Designing a minibinder for a Rhodothermus marinus NYN domain protein

The target is an NYN domain-containing protein from Rhodothermus marinus: MDAIFFVDGFNLYHSITDLQKKYGVCYKWLDLKALCENIASKIRNNYGEFIEVKKIYYFTAYAYHRGNDAVNRHKRLIRCYEDQDIIISISRFKKKSIKCDLCNKRIVRREEKETDVALATRLLLEAAQTENRTLFILITGDTDLKPALDAIHILNPKIDIWIAFPYRRRNADLENVAKGSIELKKEDYAHCQLPNPYIPSKGKPIHKPALW

The starting minibinder is: MRYVVIVYDGSRITEFEDLTREDAERLAAYYREKYARERRRRGRDYAFAVYAVPPADVDLVWPF

The two are predicted to dock like this:
């Protein structure tokens, strides 16, 4: 049985930041491929057969407005994921000047845009192209993907949908449309860390950011 | 002194920049109350985060 992972990068990393605040440990140097394989191994018990991780889609955005250091830390991680053959989808932040009714002033808002649309679109494209019995495993908690998941159930009955909720990101609306779910715990992040430095198949070693 | 408000609301991240401390605290209080109501609607495991920090402290709360 094949599995395709769809990973909401900011939802996952916000959860890792919560872990850091709670326990004082930084798990940002995450081995996403190892995490996905561990999740598939846990779900295997529900099917009684081997689950092969065929694809991992990772959806994120670069916050260029935060300065080069934050973007460079993020890019180091993404270079490791690209070397692991993870398929990266990069969205953007939008800048807008708004009138704030609370402070009665114009303020600057920046909002990550189109990540949920990109994720939903990829879900439907994969569902339309899937010919064999396949698991779609979402790593997200607060994405409002229910309409896309409902559409997959209609489009392709060979797909079983699972949610792997990041730490403290459980979402009942997603859980209700999925065949099953699991919750990621501190130990799941702790056991799935990249080496430091990461040694890519080609190029120079990639060092974990000093702040991580 | 300029402050930033950062709101994590599930899969979305929103930032408000160029605020006084007073305005940042008011805006953060508004979003904390807004998402506390949403948490009651969705259940106790629903998580959000709101930070009001000077720019120098953003790296302490930024996920990357």
């Amino acid at each position: 049985m094949d599995a395709i992972f769809f990973v909401d990068g900011f939802n996952l990393y916000h959860s890792i930041t919560d872990l850091q605040k709670k326990y004082g440990v930084c798990y940002k140097w995450l081995d996403l491929k190892a995490l996905c394989e561990n999740i598939a191994s846990k779900i295997r018990n529900n099917y009684g057969e081997f689950i092969e991780v065929k694809k991992i889609y990772y959806f994120t955005a670069y916050a260029y407005h935060r300065g080069n250091d934050a973007v460079n830390r993020h890019k180091r991680l993404i270079r490791c994921y690209e070397d692991q053959d993870i398929i990266i989808s990069i969205s953007r932040f939008k800048k807008k000047s708004i009138k704030c009714d609370l402070c009665n002033k114009r303020i600057v808002r920046r909002e990550e845009k189109e990540t949920d649309v990109a994720l939903a679109t990829r879900l439907l494209l994969e569902a339309a192209q899937t010919e064999n019995r396949t698991l779609f495993i979402l790593i997200t908690g607060d994405t409002d993907l229910k309409p896309a998941l409902d559409a997959i159930h209609i489009l392709n009955p060979k797909i079983d949908i699972w949610i792997a909720f990041p730490y403290r990101r459980r979402n009942a609306d997603l859980e209700n449309v999925a065949k099953g779910s699991i919750e990621l715990k501190k130990e799941d992040y702790a056991h799935c860390q990249l080496p430091n430095p990461y040694i890519p198949s080609k190029g120079k070693p990639i060092h974990k950011p000093a702040l991580w | 002194m300029r402050y930033v408000v950062i709101v994590y609301d599930g899969s979305r991240i929103t930032e408000f920049e160029d605020l006084t401390r007073e305005d940042a605290e008011r805006l953060a209080a508004y979003y904390r109350e807004k998402y506390a109501r949403e948490r009651r609607r969705r259940g106790r495991d629903y998580a959000f985060a709101v930070y009001a920090v000077p720019p120098a402290d953003v790296d302490l709360v930024w996920p990357f």

All structures and binding effects here are computed, not measured, and may be mistaken.

What does Y46F do in a binder loop where Tyr46 has no lasting target contact? Predicted affinity is essentially unchanged. Phe46 finds no partner either, so the hydroxyl seems dispensable. The starting design remains the reference for comparison.

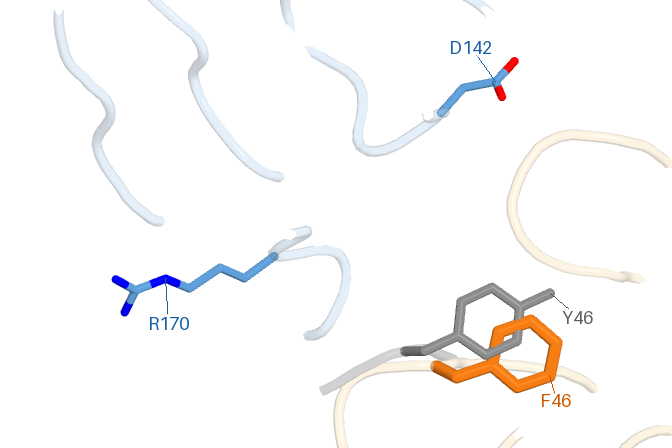
Y46F near target Asp142 and Arg170, with the old side chain gray, the new one orange and target residues blue. Only one of the repeated predictions is pictured each time, with dashes for its possible hydrogen bonds; the text counts only contacts that most of the models share.

How does D9E fare, given that the binder's loop residue Asp9 also lacks a steady partner? The complex is predicted to be about as stable. The longer glutamate still makes no consistent contact, and the reference stays.

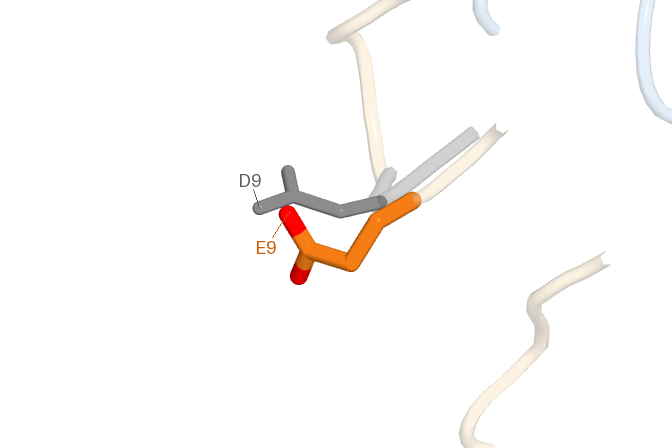
D9E, with no target residue near enough to draw.

The binder's loop residue Asp45 forms a salt bridge with target Arg170 but lies near the like-charged Glu183. What follows from D45Q? Predicted affinity holds level, and the reference stands. Gln45 only grazes target Arg170 and Asn171; losing both an attraction and a repulsion may even out.

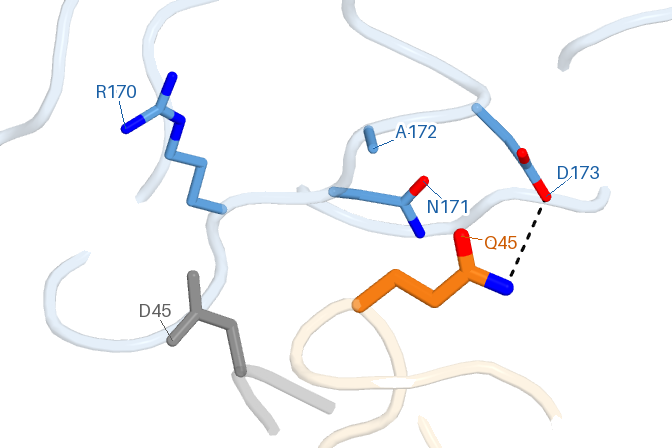
D45Q near target Arg170, Asn171, Ala172 and Asp173, with the old binder overlaid on the new pose.

What about G10N, where the binder's loop backbone hydrogen-bonds to target Asn11? The predicted effect is negligible, so it is not kept. Asn10 loses that bond and brushes target Asn11, His14 and Gly141 through Thr143, perhaps compensating.

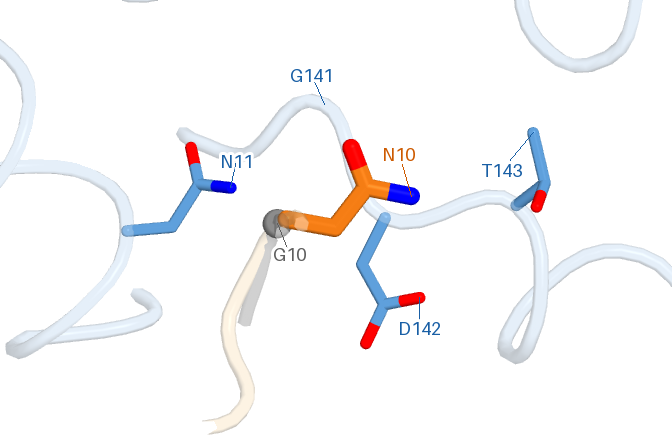
G10N beside target Asn11, Gly141, Asp142 and Thr143.

Binder Ala47, in a loop, rests against target Arg169. How does A47I compare? Predicted affinity is similar, and the reference holds. Ile47 merely skims target Asp18, Arg168 and Arg169, charged neighbors that probably offer it little. New hydrogen bonds from binder Tyr8 and Ser11 bring no evident net gain.

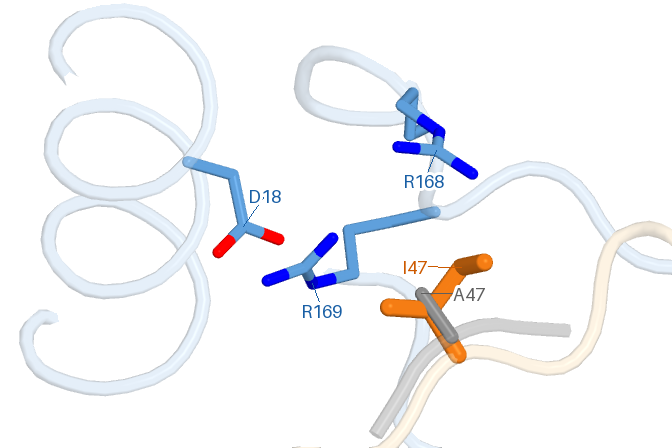
A47I with target Asp18, Arg168 and Arg169.

On the binder's second strand, Thr14 leans on target Arg109. What does T14L do? It leaves predicted stability about the same and is dropped. Leu14 meets target Glu111 instead, seemingly an even trade, although binder Arg12 loses its salt bridge to target Asp116.

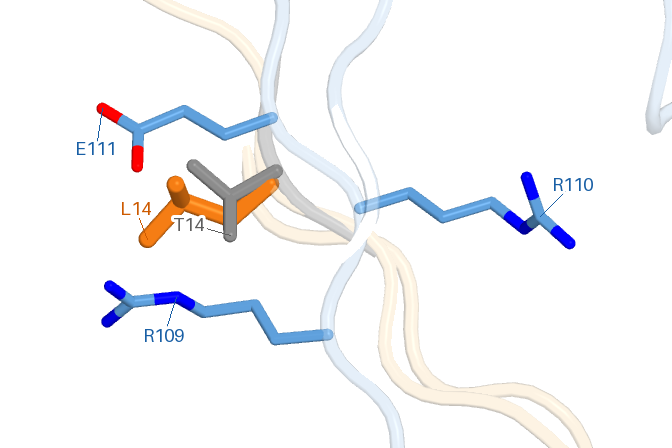
T14L alongside target Arg109, Arg110 and Glu111.

In the binder's first helix, Asp23 touches target Cys103 and pairs with Lys105. What comes of D23I? Predicted affinity hardly moves, leaving the reference in place. Ile23 keeps only the Cys103 contact, while binder Arg26 and Leu27 take over from Tyr30 against target Leu102, possibly offsetting the lost salt bridge.

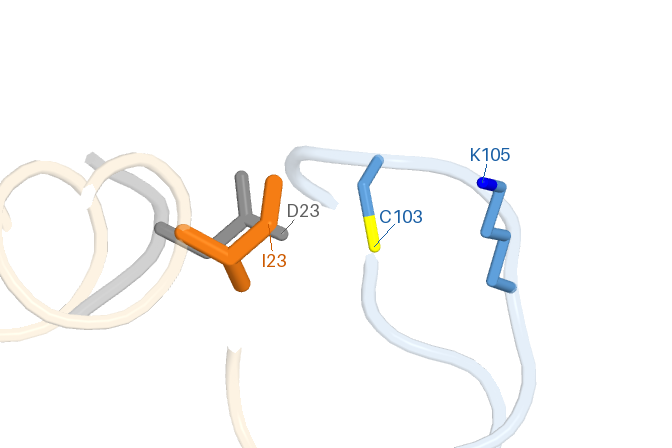
D23I next to target Cys103 and Lys105.

What happens with S11T, at a binder loop serine lying against target Asn11? The replacement is predicted to be neutral and is not adopted. Thr11 touches and hydrogen-bonds to target Asp142, apparently exchanging one modest interaction for another.

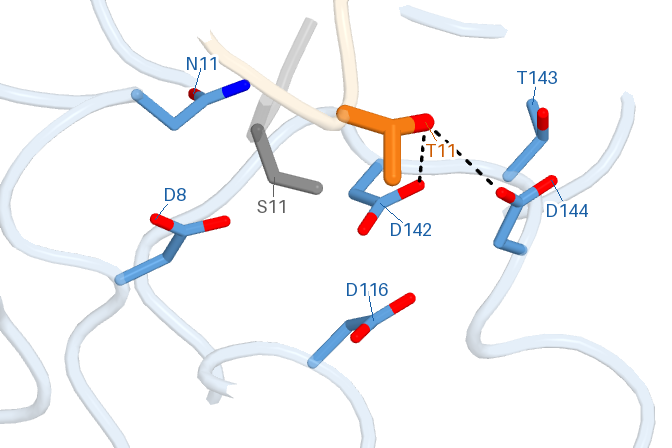
S11T among target Asn11, Asp116, Asp142 and Asp144.

Glu15, on the binder's second strand, hydrogen-bonds to target His65, forms a salt bridge with Arg66 and makes a backbone bond with Arg110. What is the effect of E15M? Predicted affinity is higher, and this design becomes the reference. Met15 retains only the backbone bond, so its own contacts do not explain the gain. The strand may settle better: binder Ile13 gains a hydrogen bond to target Glu112. Binder Tyr8 also bonds to target Asn11, and binder Arg26 reaches target Leu102.

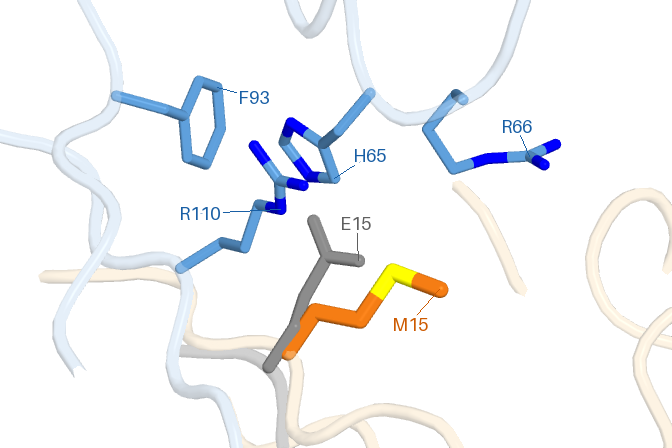
E15M with target His65, Arg66, Phe93 and Arg110.

Arg39, in the binder's first helix, makes no persistent target contact. How does R39A compare with the new reference? Predicted affinity is much the same, and the replacement is set aside. Ala39 has no partner either, suggesting that this position lies outside the interface.

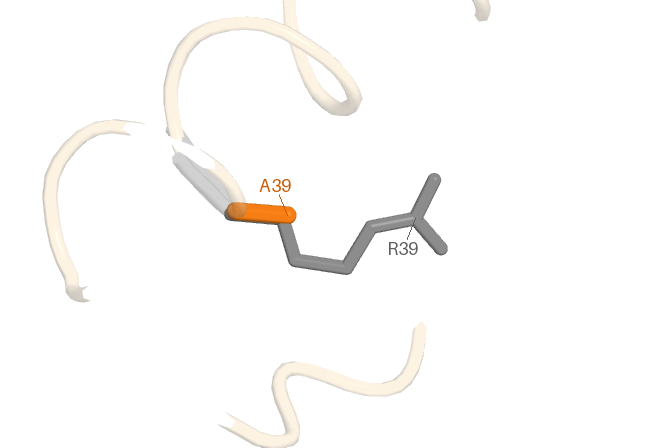
R39A, with no target residue within drawing range.

In the reference, binder Ser11 now hydrogen-bonds to target Asp142 and Asp144. What does S11K bring? It is predicted neither to stabilize nor to destabilize the complex, and is not kept. Lys11 trades those bonds for a salt bridge with Asp144. As with threonine, this acidic patch seems to accept another polar partner without preferring it.

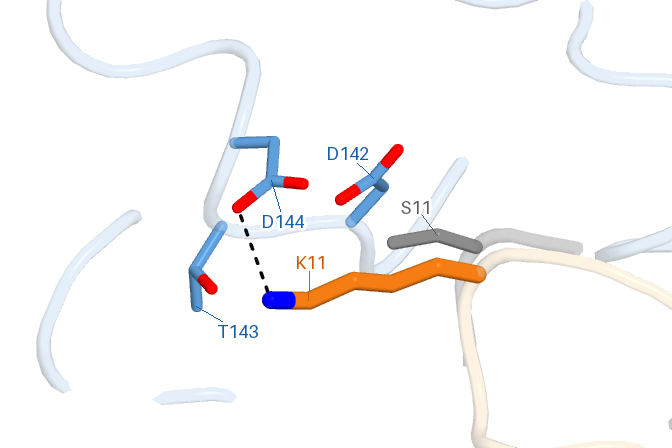
S11K facing target Asp142, Thr143 and Asp144.

Binder Glu17, on the second strand, makes a backbone bond with target Val108, lies against Val108 and Arg110, and forms a salt bridge with the latter. How does E17L fare? Predicted affinity is lower, so the reference stays. Leu17 preserves the backbone bond and packing but cannot pair with the arginine's charge, a likely cause. Binder Tyr8, Ile13 and Arg26 also lose their recently gained contacts.

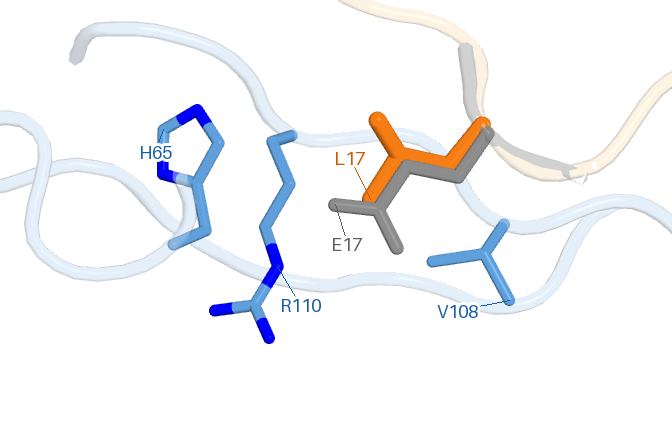
E17L near target His65, Val108 and Arg110.

And E17W, which replaces the same Arg110-pairing glutamate with an aromatic ring? This is predicted to destabilize the complex and is discarded. Trp17 keeps the backbone bond but rests against target His65, giving up the packing with Val108 and Arg110. Both replacements remove the salt bridge, suggesting that hydrophobic bulk cannot substitute for it.

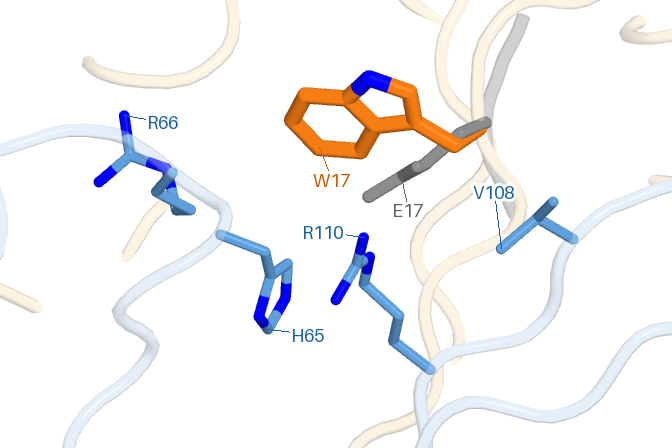
E17W amid target His65, Arg66, Val108 and Arg110.

What does Y46D do to the binder loop where Tyr46 still has no steady contact? It is predicted to stabilize the complex and joins E15M in the reference. Asp46 nestles against target Arg169 and Asn171. Binder Ala47 gains a backbone bond with target Arg168, and binder Arg42 and Arg44 form salt bridges with target Asp173. Since phenylalanine made no difference, a small acidic residue may be what lets this loop approach the arginine-rich stretch, though Asp46 forms no salt bridge itself.

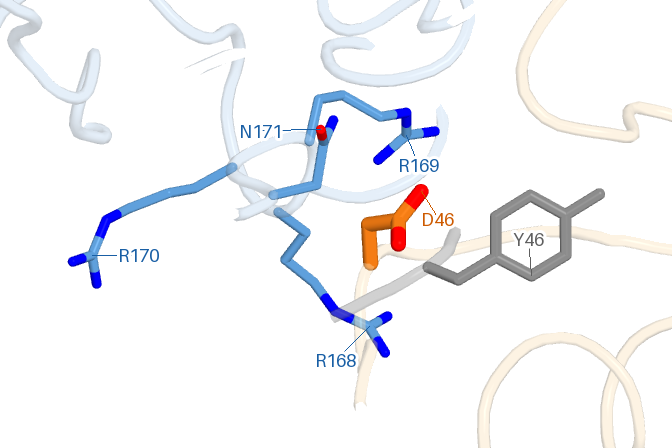
Y46D beside target Arg168, Arg169, Arg170 and Asn171.

In the binder's second helix, Asp59 forms salt bridges with target Arg66 and Arg73 and touches Leu211. What results from D59E? Predicted affinity is far lower, and the reference is retained. Glu59 keeps the salt bridges but loses Leu211. Elsewhere, binder Ser11 and Arg12 lose their bonds to target Asp144, and binder Ile13 loses a bond to target Glu112. The longer side chain may shift the whole binder, though the contacts only partly explain so large a drop.

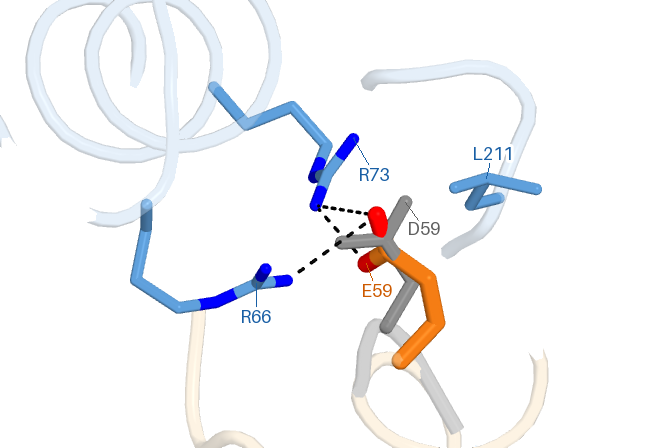
D59E with target Arg66, Arg73 and Leu211.

The best design overall carries E15M and Y46D, and its predicted affinity is far higher than the starting design's: MRYVVIVYDGSRITMFEDLTREDAERLAAYYREKYARERRRRGRDDAFAVYAVPPADVDLVWPF

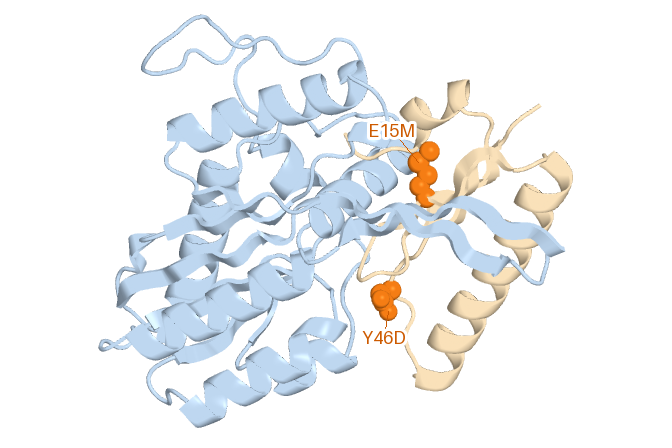
The final complex, with the target pale blue, the binder pale orange and the replaced side chains as orange spheres.

The predictions favor a binder whose Ile13, Met15 and Glu17 pair through the backbone with target Glu112, Arg110 and Val108. Methionine is preferred to glutamate at 15, and lies against target His65 and Arg66 in the final model. Binder positions 17 and 59 favor glutamate and aspartate, respectively, opposite target arginines. Aspartate at 46 suits the target's Arg168 to Asn171 loop, while position 11 accepts serine, threonine or lysine.

Hydrophobic contacts complete the modelled interface, though no replacement tests these residues: binder Ile13 and Trp62 meet target Phe10 and Phe93, binder Phe16 meets target Ile98 and Ile107, and binder Pro63 and Phe64 meet target Phe10 and Tyr13. The predictions argue against bulky, uncharged side chains at 17 and against lengthening Asp59, even with its charge preserved.